Biochemist: A helical lysine of Drosophila yakuba Turandot M meets both a tryptophan and a glutamate of this antibody Fv.

Target: ENDDEFATEKQRLLRVYGDSSVDEATRYRNVDDLVKFYDKYSTLLPLKPDLTQRAQDLVRRYKEESARVVLVDGAPAQGGFWLPLVKLLIVQLGVEIASEGFKRAIES

Starting Fv: VH: QVQLVQSGAEVKKPGASVKVSCKAFGYTFTRASIHWVRQAPGQGLEWVGWIDPKFLFIRYAQKFQGRVTMTRDTSISTAYMELSRLRSDDTAVYYCAREPYDRLFGLDSWGQGTMVTVSS VL: DIQMTQSPSSVSASVGDRVTIACQASQYIGNDLNWYQQRPGKAPQLLIYAASNLESGVPSRFSGSGSGTDFTLTINSLQPEDFATYYCQQAFGDPWTFGGGTKLEIK

Folding the sequences together gives this model.
Amino acid sequence: ENDDEFATEKQRLLRVYGDSSVDEATRYRNVDDLVKFYDKYSTLLPLKPDLTQRAQDLVRRYKEESARVVLVDGAPAQGGFWLPLVKLLIVQLGVEIASEGFKRAIES
Amino acid sequence: QVQLVQSGAEVKKPGASVKVSCKAFGYTFTRASIHWVRQAPGQGLEWVGWIDPKFLFIRYAQKFQGRVTMTRDTSISTAYMELSRLRSDDTAVYYCAREPYDRLFGLDSWGQGTMVTVSS
Amino acid sequence: DIQMTQSPSSVSASVGDRVTIACQASQYIGNDLNWYQQRPGKAPQLLIYAASNLESGVPSRFSGSGSGTDFTLTINSLQPEDFATYYCQQAFGDPWTFGGGTKLEIK
């Protein structure tokens, strides 16, 4: 049950950020869910210790900027402030889950 | 052994465009981002932008927005940077450099550089 | 943009000396600070990543320290091959930015 929800949300988030046809407004709109997914399952996602501090710092920066963001067509007018955080989380998710479980899920 | 090999020097007139290539060897191309950094003669390093090879993220420094396009061809492990509407102050050595996904936030391998000279 | 200020802009030193180079960020960047060495006519090479971690193959006479906004590169017992230009670079924010460089010259 918890494993099913984890796998489902993981695949959904990887699709949001891995599919080049998804627009920037949709990618930005999912950053909060990506952070929540990371927070909930962080003990299951083996990040290197030096990246944990970066993640904490980038989450703080993201929340500060998003609280005052101006959106144009659903995407930040001051684009880019959220990208370092997403890059850290999604690339690490992609590396970690490009393992056996993710490959089997895609192939099934 | 990781290696980035860039295309040769270019001489251009103001108003023209240049496209620099960067071919990657010795690693899985889709497991690292490519950054472009330039250096005017006698000057420091200036970040131009970056592209990930899966085309998830492309970011350009503000001063190049509208004039630079970064692309890649994963089938030949090659990244490209095209700079348009060239002016004399675009004269620089242009480097590609990789940021590996297994160790983010550092440029651990650099191409040899491509001199682009813009003169009338 | 996060501005990176290096000091000094140049330094003269002798083989065997200890040299320190400072780098200051205009805002908090945690430990997301890299150091590069560039010899004349060559591409930059990564020396230190994440403020204090030595890149593979870099001699142990190089070390980095600091966090937050203030960082230092230290070179102990300078060798002839260490005379080069050194750049710090923050990897915290978008865009990535470099310091202005510190040229290390033989006295």

Structural biologist: That is Lys87, against VH Trp50 and salt-bridged to VH Glu99. Numbering is sequential along each chain, and residues without VH or VL are the target's. All structures and binding changes here are computed, with no measurement to confirm them.

Biochemist: Describe how the CDR-H2 variant VH p.Leu56Trp binds.

Structural biologist: More tightly than the start, by prediction, so it becomes the running best. The backbone hydrogen bond to Arg27 stays, and the larger ring reaches Ser20, plausibly adding packing.

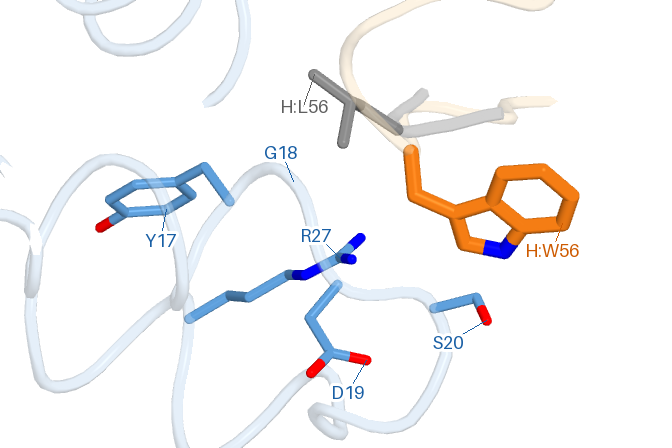
VH p.Leu56Trp near Ser20 and Arg27, with the old side chain gray, the new orange and target residues blue. The close-ups each come from a single predicted structure, whose polar contacts are dashed; only those that persist from model to model count as bonds in the text.

Biochemist: Is weaker binding predicted for VL p.Pro95Val in CDR-L3?

Structural biologist: No, better binding is predicted, and it is kept. Neither residue steadily touches the target, so the effect seems indirect: VH Arg31 gains Val95, although VL Tyr28 releases Asp57.

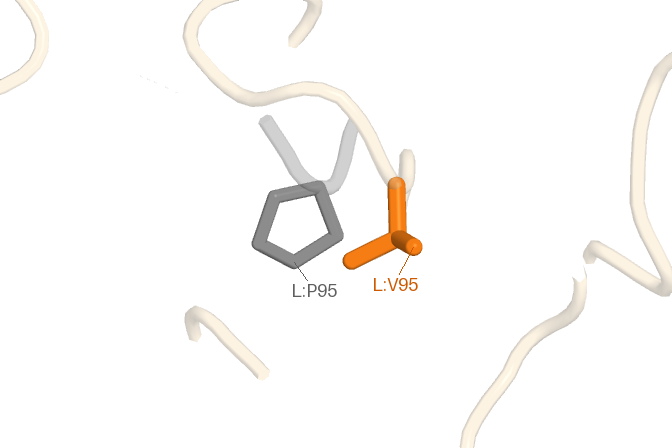
VL p.Pro95Val in close-up.

Biochemist: Should VH p.Phe105Glu in CDR-H3 be avoided?

Structural biologist: Yes, predicted binding drops. The ring lies against Arg54, Leu58, Pro84 and Leu88, whereas glutamate only grazes Arg54. A carboxylate probably suits this largely nonpolar patch poorly.

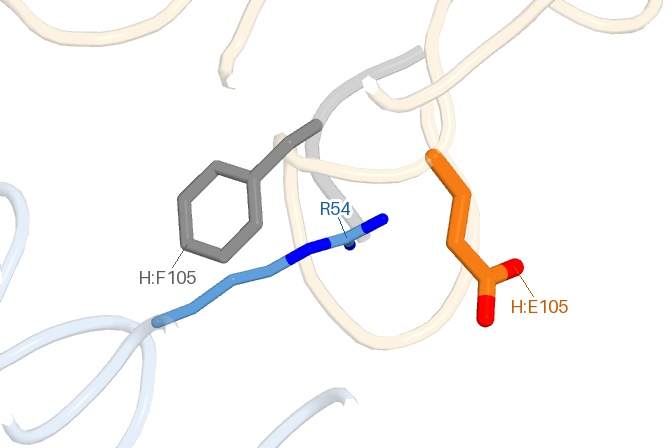
VH p.Phe105Glu beside Arg54.

Biochemist: Any penalty from VH p.Trp56Leu + VH p.Asp102Glu + VL p.Gly30Ser?

Structural biologist: None; it's a predicted bonus, and all three carry forward. In CDR-L1, VL Ser30 gains a hydrogen bond to Asp57. That may outweigh the restored VH Leu56 only brushing Ser20 and VH Glu102 losing a backbone bond to Lys48, but no substitution is isolated.

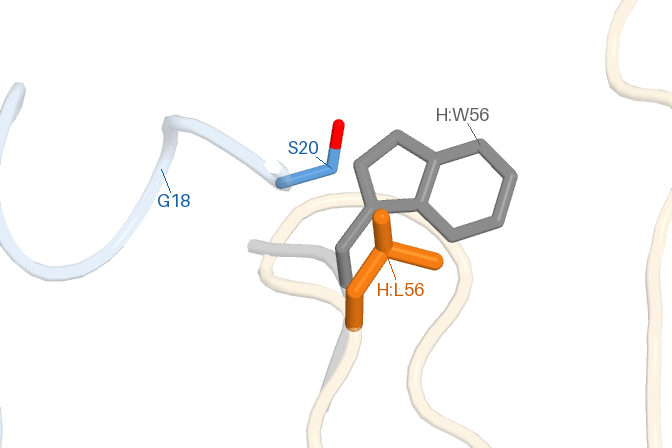
VH p.Trp56Leu near Gly18 and Ser20.

Biochemist: How does VH p.Phe55Glu + VH p.Glu99Tyr rank against the running best?

Structural biologist: Far below it in predicted binding. It removes a CDR-H2 ring covering Tyr17, Gly18 and Ile90, and the CDR-H3 charge paired with Lys87. No reliable pose emerges, so the new contacts are unknown.

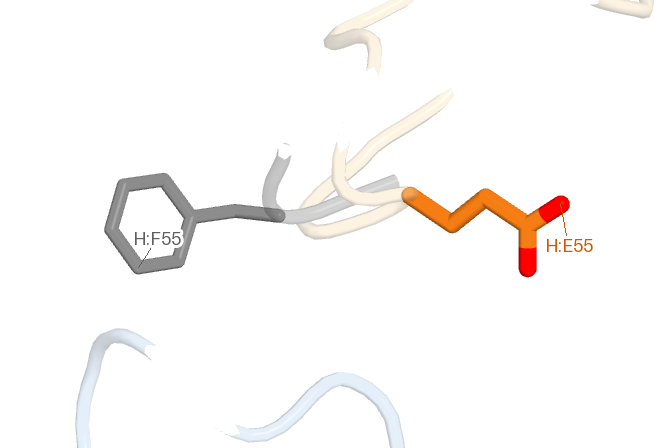
VH p.Phe55Glu, with the old binder overlaid.

Biochemist: True or false: VH p.Trp50Asp + VL p.Asp94Tyr would boost predicted affinity.

Structural biologist: False; computed affinity falls sharply. VH Asp50 trades aromatic packing on Lys87 for a salt bridge, while VL Tyr94 shifts a hydrogen bond from Gly80 to Gly79 and leaves Pro84. Either loss of packing could matter.

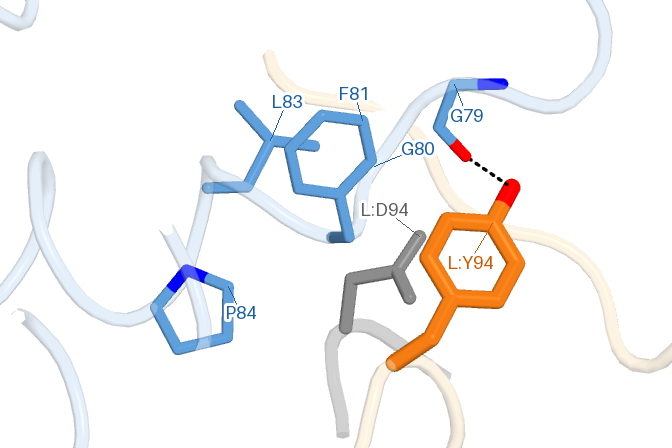
VL p.Asp94Tyr near Gly79, Gly80 and Pro84.

Biochemist: Describe how VL p.Phe92Glu, in CDR-L3, compares.

Structural biologist: It is predicted to bind about as well, so the running best stands. The pose shifts, and a salt bridge to Arg61 replaces packing against Leu58 and Arg61, apparently an even trade.

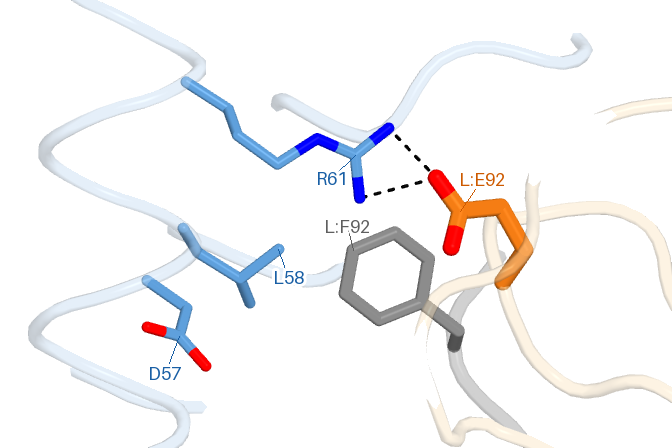
VL p.Phe92Glu near Leu58 and Arg61.

Biochemist: Is VH p.Phe55Thr expected to bind less well?

Structural biologist: Yes, much weaker binding is predicted. Threonine keeps Tyr17, Gly18 and the backbone bond to Arg27 but misses Ile90. The ring's value probably lies in spanning two separate stretches of the target.

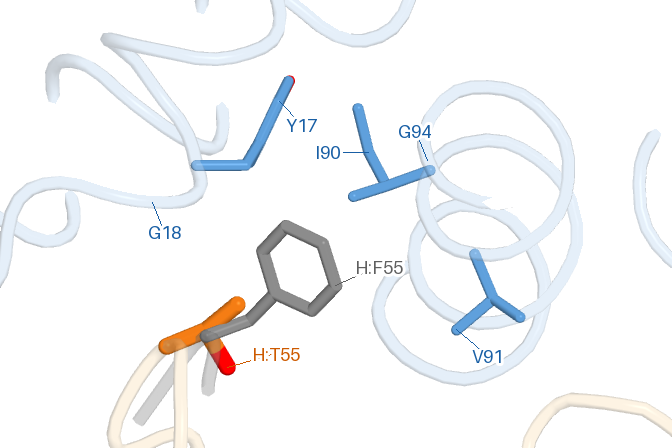
VH p.Phe55Thr near Tyr17, Gly18 and Ile90.

Biochemist: Should VH p.Lys54Leu + VH p.Phe57Tyr + VL p.Gly93Val be avoided?

Structural biologist: Yes, modelled binding drops steeply. In a shifted pose, VH Tyr57 leaves Leu83 and Val86 to hydrogen-bond with Tyr17's backbone. From formerly marginal positions, VH Leu54 reaches Gly94 and Val95, and VL Val93 reaches Gly80 and Leu83. CDR-H3 meanwhile loses hydrophobic contacts, which may contribute.

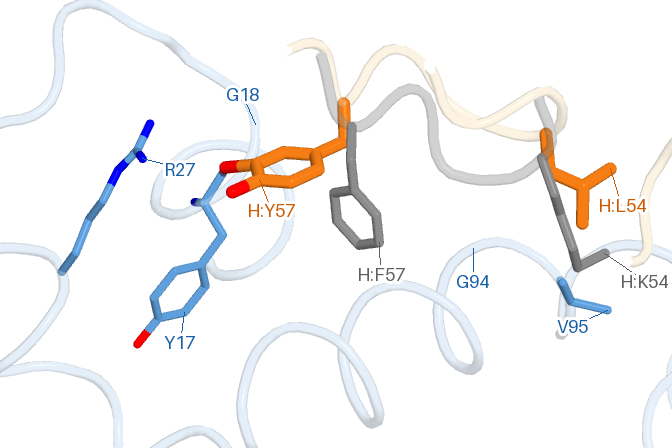
VH p.Phe57Tyr + VH p.Lys54Leu near Tyr17 and Val95.

Biochemist: Any penalty from VH p.Ala32Gly in CDR-H1?

Structural biologist: None is predicted, and no bonus either, so it is left behind. Neither residue makes lasting contact with the target.

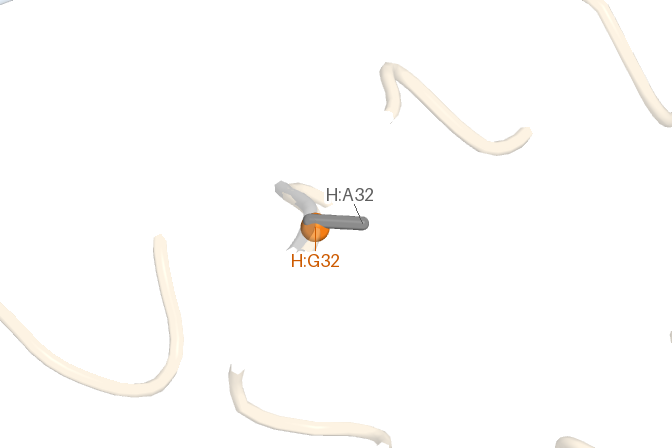
VH p.Ala32Gly in close-up.

Biochemist: Where does VH p.Phe55Trp + VH p.Glu99Tyr + VL p.Asp32Tyr rank?

Structural biologist: Below the running best, by prediction. The Fv docks differently, with VH Trp55 on Leu85, Leu88 and Gln92, VL Tyr32 on Arg61 and Glu64, and VH Tyr99 unengaged. The salt bridges to Lys87 and Arg54, both lost here, may help set the usual orientation.

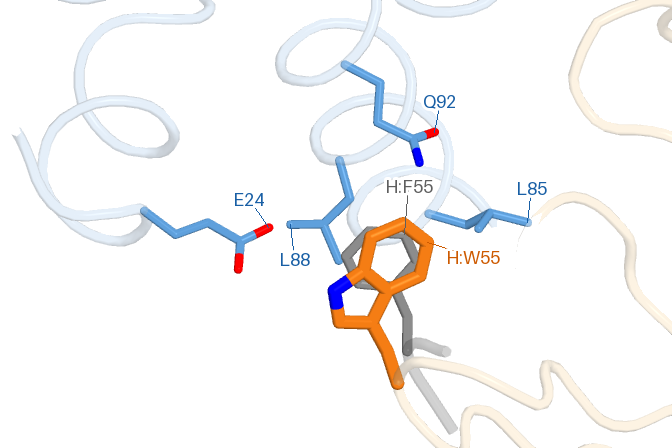
VH p.Phe55Trp near Leu85, Leu88 and Gln92.

Biochemist: True or false: VH p.Arg31Asn + VH p.Gly106Thr would raise computed affinity.

Structural biologist: False; predicted affinity goes down. VH Asn31 exchanges a faint touch on Val95 for packing against Ile97, and VH position 106 in CDR-H3 stays out of contact. VL loses packing on Arg54, Asp57 and Leu58, suggesting an indirect cost.

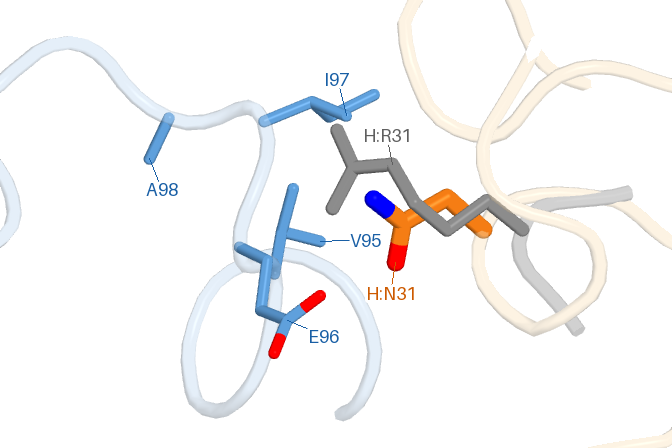
VH p.Arg31Asn near Val95 and Ile97.

Biochemist: Describe binding with VH p.Phe105Arg + VL p.Asp94Leu.

Structural biologist: It is modelled as far weaker than the running best. VH Arg105 gives up Lys87 and Leu88 and puts positive charge beside Arg54, probably repelling it. VL Leu94, being nonpolar, loses the hydrogen bond to Gly80's backbone, and the pose shifts.

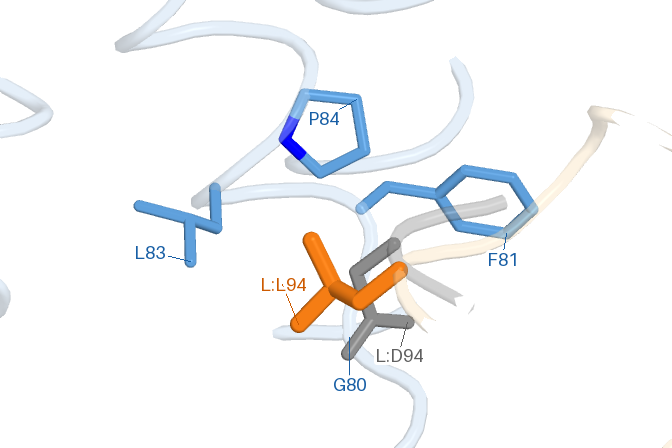
VL p.Asp94Leu near Gly80, Leu83 and Pro84.

Biochemist: Is weaker binding predicted for VH p.Tyr101Met + VL p.Tyr28Arg + VL p.Ser30Lys?

Structural biologist: No, comparable binding is expected, and the running best stays. VH Met101 preserves packing on Val91, while VL Arg28 drops a marginal contact with Asp57. VL Lys30 turns the hydrogen bond to Asp57 into a salt bridge, perhaps offset by nearby Arg61's like charge.

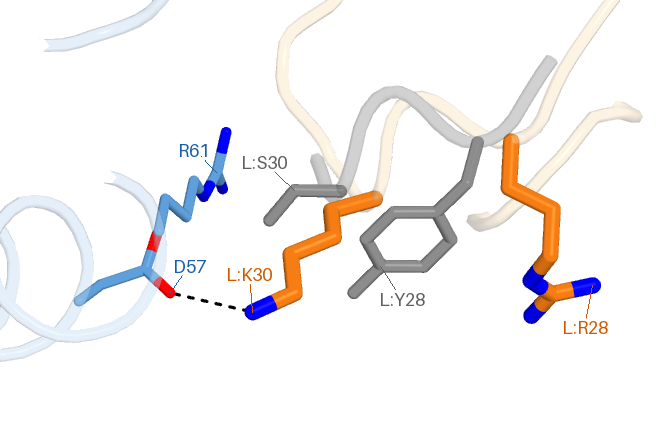
VL p.Ser30Lys + VL p.Tyr28Arg near Asp57 and Arg61.

Biochemist: Should VH p.Trp50Glu + VH p.Phe105Glu + VL p.Asp94Gln be avoided?

Structural biologist: Yes, predicted binding drops greatly. The glutamates pair with Lys87 and Arg54, but VH Glu105 loses Leu88 and approaches the negative Asp50. VL Gln94 keeps Gly80 but loses Pro84. Salt bridges seem poor replacements for these rings.

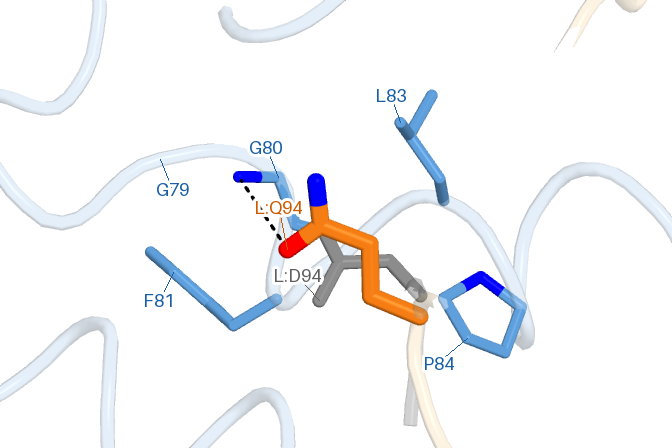
VL p.Asp94Gln near Gly80 and Pro84.

Biochemist: Any penalty from VH p.Arg31Asn + VL p.Phe92Leu?

Structural biologist: Yes, a computed penalty. VH Asn31 makes no stable contact. VL Leu92 keeps Leu58 and Arg61 and adds Phe81, but loses the backbone bond to Arg61, while VL Ser30 releases Asp57. Those missing hydrogen bonds may be the cost.

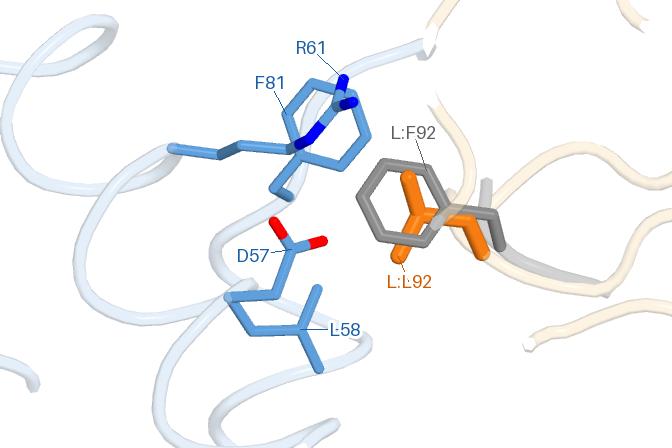
VL p.Phe92Leu near Leu58, Arg61 and Phe81.

Biochemist: How does VH p.Arg59Tyr + VL p.Ser30Arg + VL p.Gly93Trp rank?

Structural biologist: About level with the running best in predicted binding, so it is not kept. VH Tyr59 moves from Leu83 to Gly79 and Gly80, and VL Trp93 settles against Arg61. VL Arg30 pairs with Asp57 but nears the positive Arg54, so gains and losses may cancel.

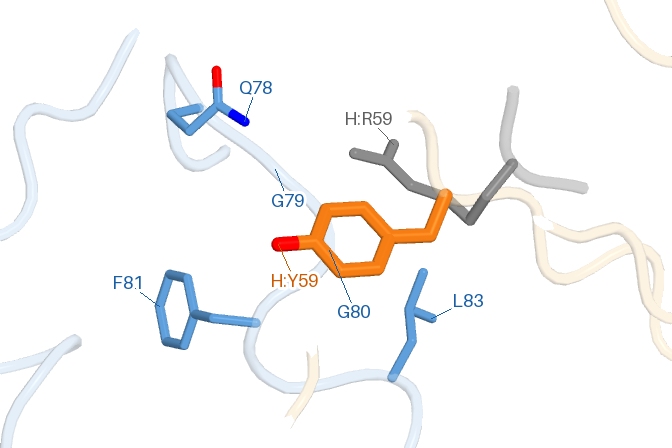
VH p.Arg59Tyr near Gly79, Gly80 and Leu83.

Biochemist: True or false: VH p.Arg31Asn + VL p.Ala91Gly would boost modelled affinity.

Structural biologist: True, predicted affinity rises, and both are kept. Their own contacts explain little: VH Asn31 loses a faint touch on Val95, and VL Gly91 just grazes Arg54. Elsewhere, VH Ser33 bonds to Lys87 and VH Phe57 gains Arg27 and Ile90. The same asparagine appears in two losing variants, so context seems to matter.

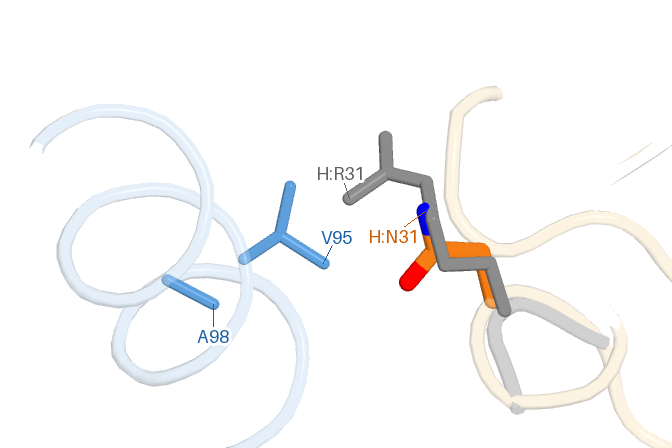
VH p.Arg31Asn near Val95 and Ala98.

Biochemist: Describe how the CDR-L3 variant VL p.Gly93Tyr binds.

Structural biologist: Probably more weakly, though the prediction is uncertain, and glycine stays. It skims Gly80, Phe81 and Pro84, whereas tyrosine rests on Phe81. VH rings lose Ile90, Val91 and Val95, perhaps outweighing that gain.

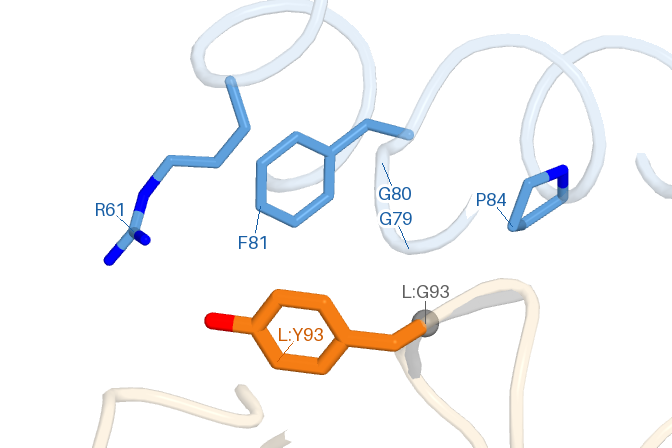
VL p.Gly93Tyr near Gly80, Phe81 and Pro84.

Biochemist: Which design is best overall?

Structural biologist: The one carrying VH p.Arg31Asn + VH p.Asp102Glu + VL p.Gly30Ser + VL p.Ala91Gly + VL p.Pro95Val. It is predicted to bind far better than the start, with a confidently modelled interface.

Final Fv: VH: QVQLVQSGAEVKKPGASVKVSCKAFGYTFTNASIHWVRQAPGQGLEWVGWIDPKFLFIRYAQKFQGRVTMTRDTSISTAYMELSRLRSDDTAVYYCAREPYERLFGLDSWGQGTMVTVSS VL: DIQMTQSPSSVSASVGDRVTIACQASQYISNDLNWYQQRPGKAPQLLIYAASNLESGVPSRFSGSGSGTDFTLTINSLQPEDFATYYCQQGFGDVWTFGGGTKLEIK

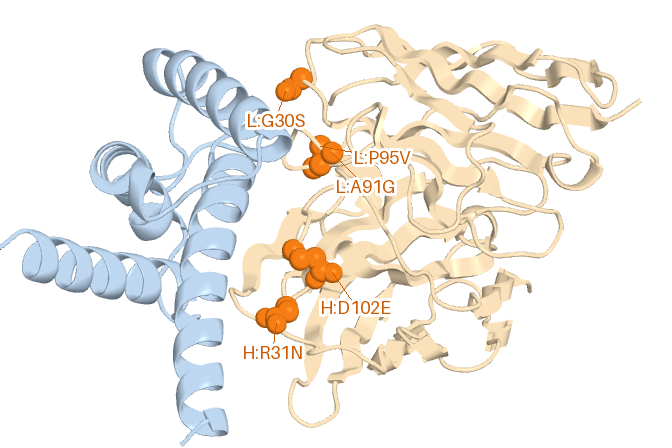
The final complex, with the target pale blue, the binder pale orange and changed side chains as orange spheres.

Biochemist: What does this target want from a binder?

Structural biologist: The predictions favor an aromatic core: VH Phe55 spanning Gly18 and Ile90, VH Phe57 along Leu83, Val86 and Ile90, VH Trp50 on Lys87 and VH Phe105 on Arg54. Single substitutions support VH Phe55 and VH Phe105 most directly.

Around that core they favor acids at VH position 99 and VL position 32 for Lys87 and Arg54, VL Asp94 for the backbone at Gly80, and a hydrogen-bond donor at VL position 30 for Asp57. Residues with little contact, such as VL Val95, can also help.

They disfavor shrinking the core rings or exchanging them for charges, even where a salt bridge forms. VL position 92 tolerates glutamate, but without predicted gain.